The target is a glycosyl transferase family 28 C-terminal domain-containing protein from Chloroflexota, possibly a single domain of it: MGPLEETALAIAEARLPITLVVIAGRNQKLKARLEARTWPIPAFVYGFVRDMPTFMRAADVLVTKAGPGTISEALNASLPMILYSRLPGQEDGNIPYVTENGAGIWAPSVPKIVSALRYWQTNRAAYAQARQACREMARPTAARDIARCLMERLQTLQRHPPATPAQIASVEDQ

The starting design is an 80-residue minibinder: NRLKERLTKAFREIYRERYGVDPEYYGNIDDSILVPNEENFELLERYQELMERFEESEDEEEQEEIFREILDVLDEIERR

The two are predicted to dock like this:
Amino acid sequence: MGPLEETALAIAEARLPITLVVIAGRNQKLKARLEARTWPIPAFVYGFVRDMPTFMRAADVLVTKAGPGTISEALNASLPMILYSRLPGQEDGNIPYVTENGAGIWAPSVPKIVSALRYWQTNRAAYAQARQACREMARPTAARDIARCLMERLQTLQRHPPATPAQIASVEDQ
Amino acid sequence: NRLKERLTKAFREIYRERYGVDPEYYGNIDDSILVPNEENFELLERYQELMERFEESEDEEEQEEIFREILDVLDEIERR
């Protein structure tokens, strides 16, 4: 039984009023095992996910290893993190960077993961502070502003409308 | 289908500009668990359904409508 399976089951057995989305990645055997289980709380299992930024923005909490790409994506999604392990060779600041700025909790054991989840579930002010820390650490939206300028120059709608209008419409202010 | 190819390219450009990565970026998120917001989970399921319908669609008017719905759902997810 791998670390992901053990972790997800232990969280589920705490019976917190939450739903789990478990990302098995490319491990098809793990995905099948997780899907075959009866879960004491709602749990949804996914394999390989190509549009992870969308999944992260639909979530309240991420429980993961301390990968720099994952951390960056979570910060941009305003997604507080519970970090339970570190990737080999990445001892040089990922965990303190997240935890000391308030965007996450270091939880290197299953009981600590459950405690961190319960903490944010029951302390809404602490959770809100963690989300705000993520927003403060996130990159600015300068790429969106540049895209907006470029879209105004692409006025070919009248001759080839299907490819361009959706692109222009989607860049309008949010 | 040429419209589908153009819309797929446009989506990739929008997604990259918005999120800093291509939608086909395969960030390795081994041992990851998300705890969804209940309201946003319904939007995530709708987003995935729309993506699947877009991939299967062969009618250009339908493709255009689905594409707009995909972007609307993404905007709604991002607002939360």

The binder's strand, residues 32 to 36, pairs with two target strands, around Val21 and Val63. Its helices gather on the target helix running from Met52 to Ala58, and a loop reaches toward target Phe48 and Glu73. All structures and binding changes here are computational predictions, not laboratory observations. Mutations are always in the binder, and the partners they touch belong to the target. The template is the best design so far.

## Positions 30 and 45

What follows from methionine in place of Asp30 and aspartate in place of Glu45, residues that only graze target Thr64 and Phe44, respectively?

The variant is a poorer predicted binder, so the starting design remains the template. Met30 lies against Ile23, Gly25 and Val49, while Asp45 brushes Tyr46. The binder also shifts, and its Tyr26 trades target Phe48 for Glu73, which may outweigh the added packing.

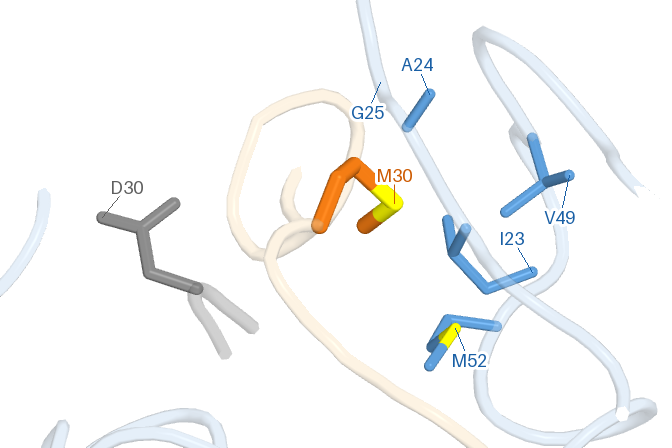
Methionine (orange) in place of Asp30 (gray), with target Ile23, Gly25 and Val49 (blue). Here and below, any dashes link polar atoms that lie close in one sampled model; the text counts only contacts that most of the models share.

## Positions 33 and 80

Binder Ile33 nestles among target Leu4, Thr7, Ala8 and Leu20, while Arg80 hardly reaches Arg131. How do tryptophan in place of Ile33 and aspartate in place of Arg80 fare?

This variant is expected to be a weaker binder and is dropped. Trp33 keeps its backbone bond to Val63 but exchanges Ala8 and Leu20 for Val22, Val63 and Tyr84. Asp80 forms a salt bridge with Arg131, so the bulky ring seems the likelier liability.

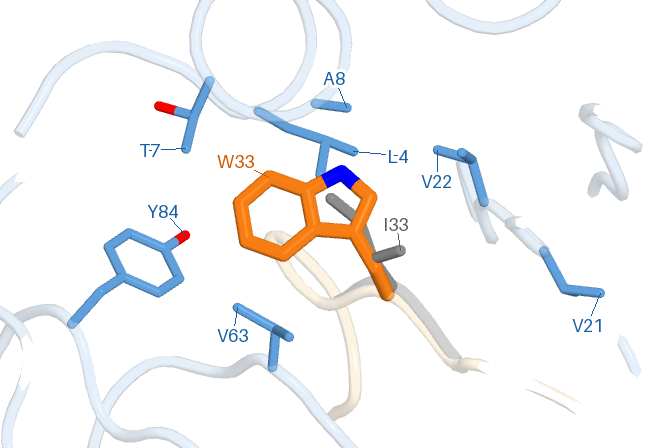
Tryptophan in place of Ile33, with target Leu4, Val22 and Tyr84.

## Positions 29 and 30

Binder Ile29 touches target Met52, Met56 and Thr70, and Asp30 skims Thr64. What happens with valine in place of Ile29 and glutamine in place of Asp30?

The result is a better predicted binder and becomes the template. Val29 keeps the old partners and adds Leu62 and Glu73. Gln30 rests on Phe48, Val49 and Met52 and hydrogen-bonds to the Val49 backbone. A longer, neutral side chain plausibly suits this nonpolar patch, though either mutation could be responsible.

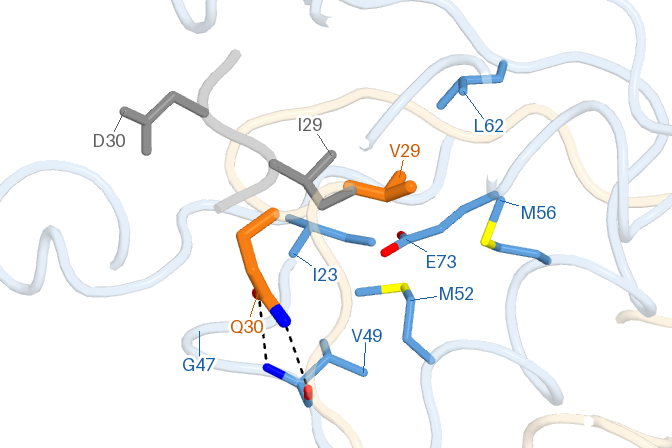
Valine in place of Ile29 and glutamine in place of Asp30, with target Val49, Met52 and Leu62.

## Positions 44 and 45

Binder Leu44 sits against target Phe55 and Ala58, and Glu45 grazes target Phe44. What do phenylalanine in place of Leu44 and aspartate in place of Glu45 do?

They give a far poorer predicted binder, and neither is kept. The new ring meets Thr54 and Phe55 but leaves Ala58, while Asp45 hydrogen-bonds to Tyr46. Binder Tyr25 and Val29 lose contacts, suggesting that a changed helix fit unsettles the loop.

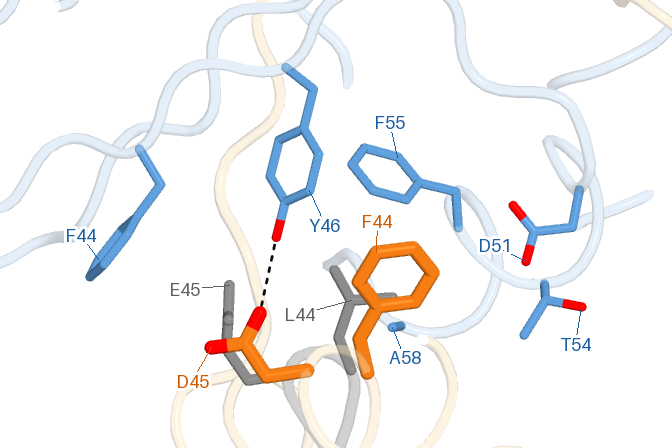
Phenylalanine in place of Leu44 and aspartate in place of Glu45, with target Tyr46, Thr54 and Phe55.

## Positions 40 and 41

What about phenylalanine in place of Asn40, which touches target Ala58, and tyrosine in place of Phe41, which touches target Phe44?

The variant is expected to be a weaker binder, leaving the template unchanged. Phe40 spreads over Val21, Phe55, Ala58 and Ala59, and Tyr41 over Thr19, Val21 and Phe44. Binder Tyr25 loses its backbone bond to Met52, but the contacts do not clearly explain the decline.

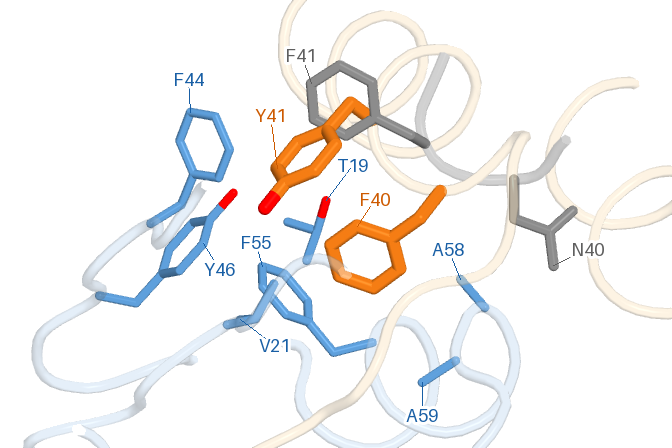
Phenylalanine in place of Asn40 and tyrosine in place of Phe41, with target Val21, Phe44 and Ala58.

## Position 34

Binder Leu34 pairs with the backbone of target Val21 and contacts Ile23, Phe55, Ala59 and Leu62. How does threonine in place of Leu34 compare?

It makes an equally good predicted binder, roughly, and the template stays. Thr34 retains only the backbone bond and Ala59, so strand pairing may matter more here than side-chain bulk.

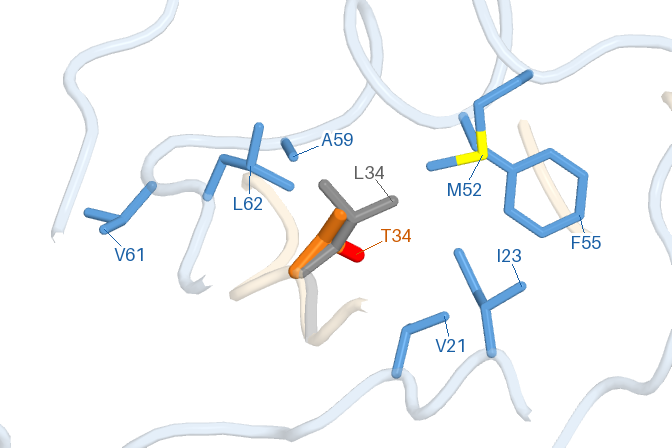
Threonine in place of Leu34, with target Val21, Phe55 and Ala59.

## Positions 33 and 35

Binder Ile33 contacts target Leu4, Thr7 and Ala8, Val35 contacts Ile18 and Val61, and both make backbone hydrogen bonds. What comes of tryptophan in place of Ile33 and histidine in place of Val35?

The variant is expected to be a much weaker binder and is discarded. It cannot be placed reliably, so its contacts are unknown. Two larger side chains, one polar, may prevent the strand from seating.

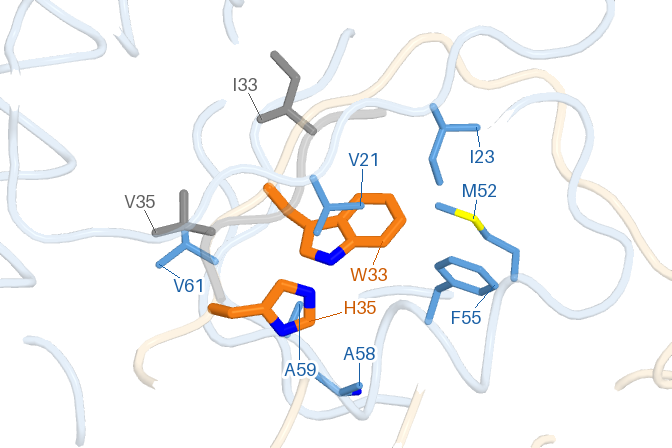
Tryptophan in place of Ile33 and histidine in place of Val35, with target Val21, Phe55 and Val61.

## Positions 32 and 77

Binder Ser32 hydrogen-bonds to target Thr64 and the Ile23 backbone, and Ile77 leans on Arg57. How do isoleucine in place of Ser32 and leucine in place of Ile77 fare?

A poorer predicted binder results, so the template holds. Ile32 keeps the backbone bond and touches Ile23, Met52, Leu62 and Thr64, while Leu77 moves to Ala58. The extra packing may not repay the loss of serine's hydroxyl bond or the altered fit at 77.

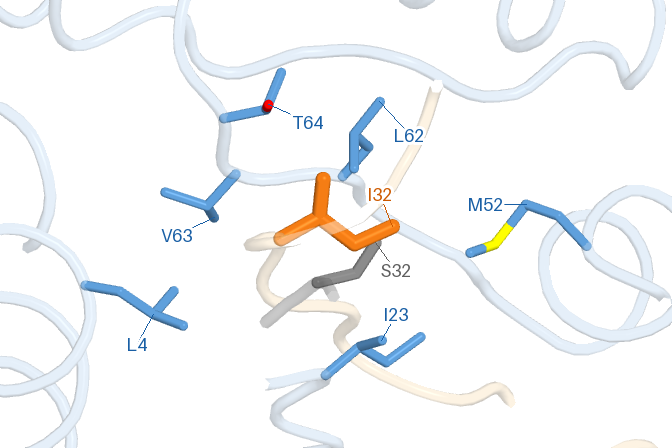
Isoleucine in place of Ser32, with target Ile23, Leu62 and Thr64.

## Valine at 77

What does valine in place of Ile77, the neighbor of target Arg57, do alone?

This variant is expected to be a weaker binder and is set aside. Val77 still touches Arg57, while binder Tyr25 loses Met52 and Pro53. The shorter side chain may fit less snugly, but the local contacts show no clear cause.

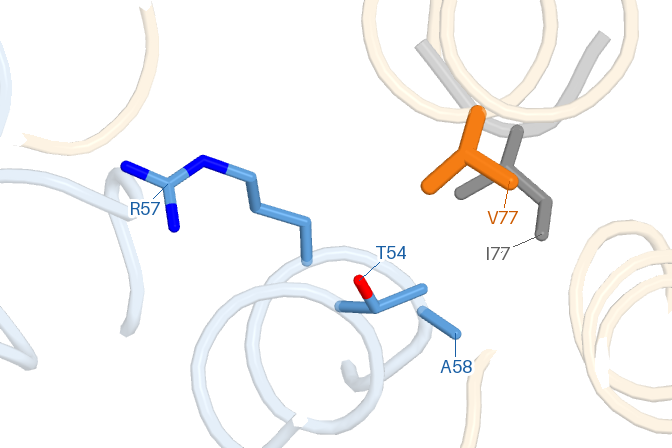
Valine in place of Ile77, with target Thr54, Arg57 and Ala58.

## Glutamate at 15

Binder Tyr15 lies on target Asp51 and Pro53 and hydrogen-bonds to the Thr54 side chain and the Asp51 and Thr54 backbones. What happens with glutamate in place of Tyr15?

The variant is a far poorer predicted binder, and tyrosine stays. Glu15 merely brushes Arg50, the binder shifts, and its Arg18 approaches the like-charged target Arg57. Tyrosine's ring and hydroxyl probably anchor this helix in a way a flexible acid cannot.

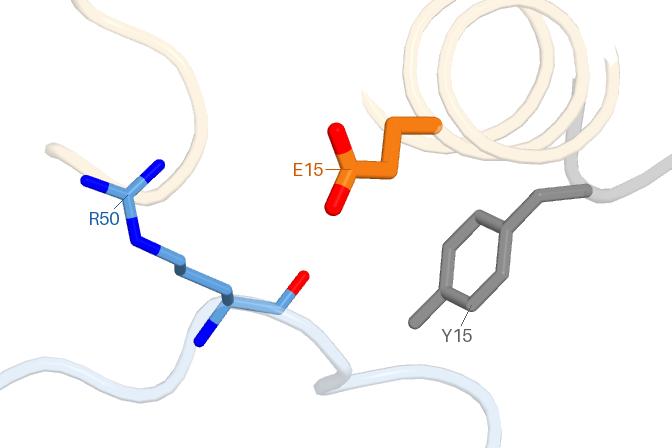
Glutamate in place of Tyr15, with target Arg50.

## Phenylalanine at 15

How does phenylalanine in place of Tyr15 fare at that same meeting point with target Asp51, Pro53 and Thr54?

The variant is expected to be a weaker binder and is not adopted. Phe15 keeps Pro53 but loses Asp51 and the hydrogen bonds. The hydroxyl therefore appears to matter, and the milder penalty than with glutamate suggests that the ring contributes too.

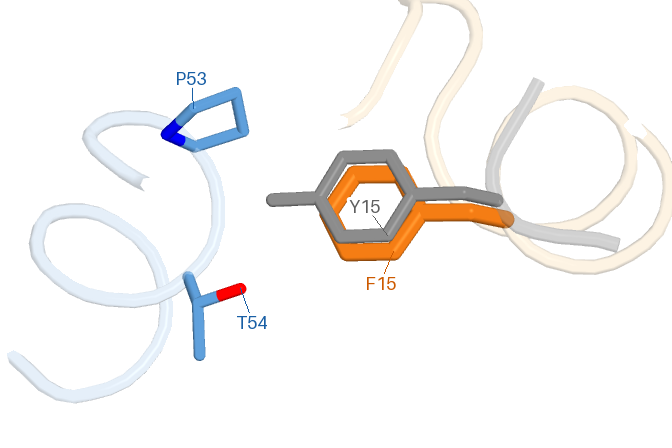
Phenylalanine in place of Tyr15, with target Pro53 and Thr54.

## Tryptophan at 77

What is the effect of tryptophan in place of Ile77, which rests against target Arg57?

It yields a poorer predicted binder, so isoleucine remains. Trp77 contacts Thr54 and Ala58 instead. Binder Gln30 loses its packing on Val49, and binder Asp31 its salt bridge to Lys65. With valine also unfavorable, this spot seems to prefer isoleucine's size and shape.

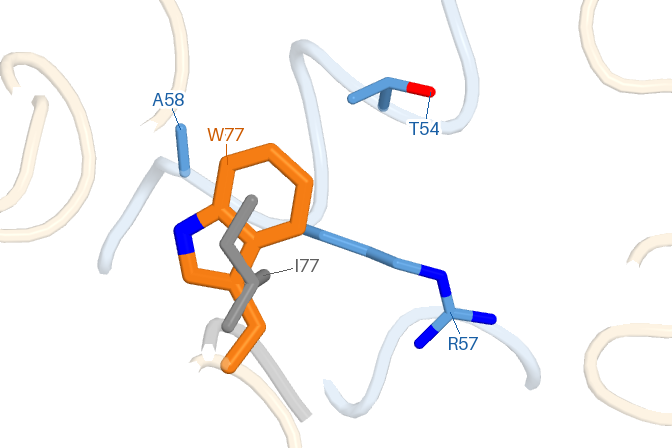
Tryptophan in place of Ile77, with target Thr54, Arg57 and Ala58.

## Positions 25 and 80

Binder Tyr25 touches target Pro53 and Glu73 and hydrogen-bonds to Glu73 and the Met52 backbone, while Arg80 grazes Arg131. What follows from serine in place of Tyr25 and lysine in place of Arg80?

The variant is expected to be a stronger binder and becomes the template. Ser25 only skims Arg50, Met52 and Pro53, and Lys80 has no stable partner. However, binder Glu24 gains a salt bridge to Arg50, and binder Tyr26 moves from Phe48 and Arg50 onto Met52 and Pro53. A resettled loop may explain the gain, though neither mutation is tested alone.

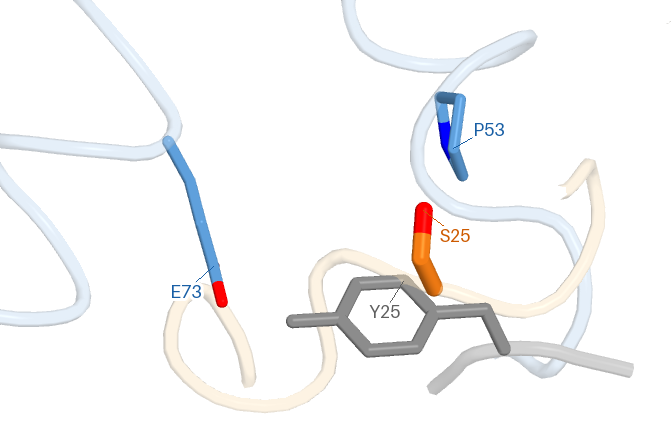
Serine in place of Tyr25, with target Pro53 and Glu73.

## Position 47

Binder Tyr47 presses against target Thr54. How does threonine in place of Tyr47 compare?

This is a much poorer predicted binder, and the template stands. Thr47 scarcely reaches Asp51, the binder shifts, and its Glu24 loses the salt bridge to Arg50. The large ring likely braces the binder against the target helix.

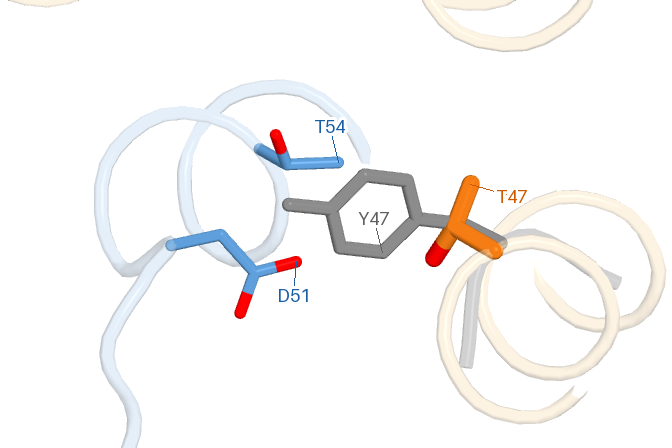
Threonine in place of Tyr47, with target Asp51 and Thr54.

## Positions 15 and 32

Binder Tyr15 touches target Pro53 and hydrogen-bonds to Thr54, while Ser32 bonds to Thr64 and the Ile23 backbone. What about methionine in place of Tyr15 and glycine in place of Ser32?

The variant is expected to be a far weaker binder and is dropped. Met15 touches only Asp51, and Gly32 keeps only the backbone bond. Both mutations remove a hydrogen-bonding hydroxyl, and glycine may also loosen the strand, but their shares cannot be separated.

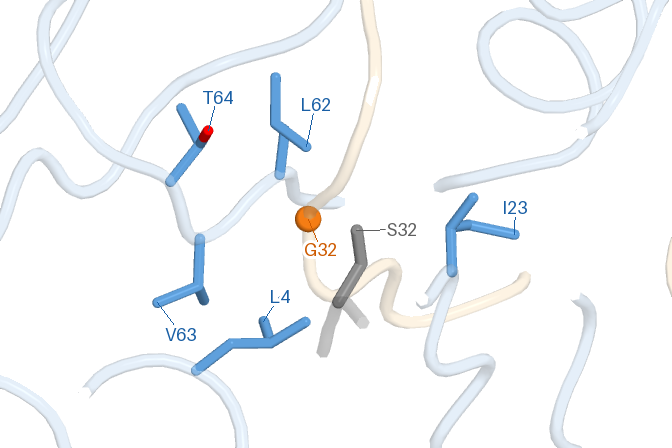
Glycine in place of Ser32, with target Ile23 and Thr64.

## Position 36

Binder Pro36 ends the strand beside target Thr19 and Val21. What does phenylalanine in place of Pro36 do?

It produces a better predicted binder, the new template. Phe36 forms a backbone hydrogen bond with Thr19 and covers Val21, Ala58 and Ala59. Binder Asn37 and Asn40 gain bonds to Asp60, and binder Val35 reaches Leu117. Proline lacks a backbone NH, so the mutation probably extends strand pairing while adding nonpolar contact.

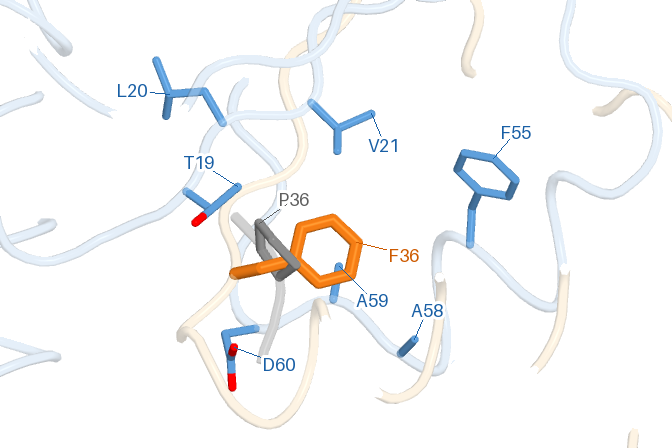
Phenylalanine in place of Pro36, with target Thr19, Val21 and Ala59.

## Positions 41 and 77

Binder Phe41 covers target Thr19, Val21 and Phe44, and Ile77 meets Arg57 and Ala58. How do valine in place of Phe41 and glycine in place of Ile77 fare?

Together they make a far poorer predicted binder and are not kept. Val41 reaches only Thr19, Gly77 has no lasting contact, and binder Glu78 loses its salt bridge to Arg57. Reduced packing at both positions is the likely cause, and glycine may also destabilize its helix.

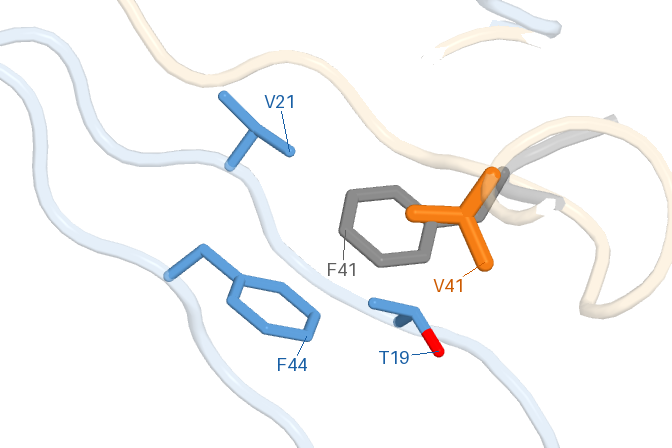
Valine in place of Phe41, with target Thr19, Val21 and Phe44.

## Positions 30 and 80

Binder Gln30 touches target Phe48 and bonds to the Val49 backbone. Lys80, near Arg131, now touches Ala58 and bonds to the Arg57 and Ala59 backbones. What happens with aspartate in place of Gln30 and arginine in place of Lys80?

The variant is expected to be a comparable binder, so the template is retained. Asp30 makes only glancing contacts, while Arg80 adds a bond to the Ala58 backbone and a salt bridge to Asp60. Loss and gain may cancel.

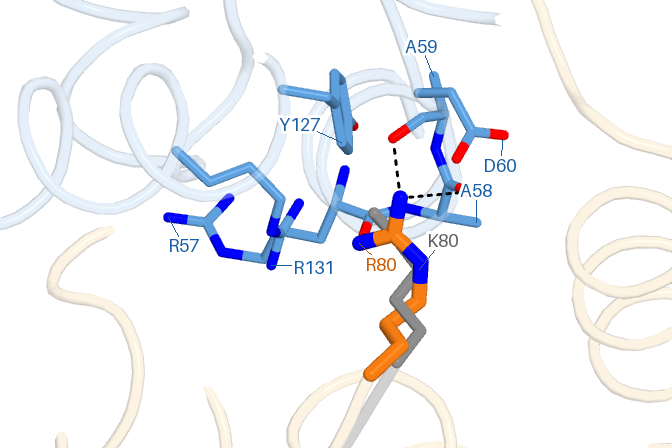
Arginine in place of Lys80, with target Ala58, Asp60 and Arg131.

## The resulting design

The best design is the template established by phenylalanine in place of Pro36: NRLKERLTKAFREIYRERYGVDPESYGNVQDSILVFNEENFELLERYQELMERFEESEDEEEQEEIFREILDVLDEIERK

It carries Ser25, Val29, Gln30, Phe36 and Lys80, and is a far better predicted binder than the start, with a confidently modelled interface.

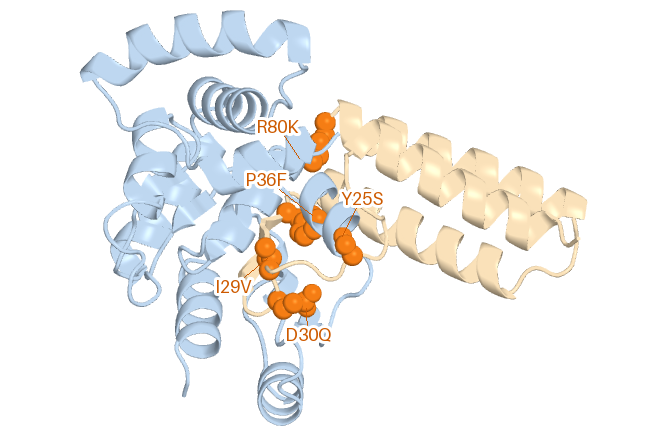
The final complex, with the target pale blue, the binder pale orange and side chains that differ from the start as orange spheres.

The predictions favor a binder strand that pairs with both target strands. It works best with a small hydroxyl at 32 for target Thr64, branched nonpolar residues at 33 and 35, and phenylalanine rather than proline at 36. Position 34 accepts leucine or threonine.

On the binder's helices, they favor tyrosines at 15 and 47 against target Thr54, and isoleucine at 77 beside target Arg57. Binder Phe41 and Leu44 look worth keeping, as does the loop combination of Ser25, Val29 and Gln30, though that evidence comes from paired mutations.

They disfavor removing the hydroxyl at 15 or the ring at 47, resizing 77, and probably crowding 33 and 35 with large rings. Extra contacts alone do not ensure stronger predicted binding, especially when existing hydrogen bonds are lost.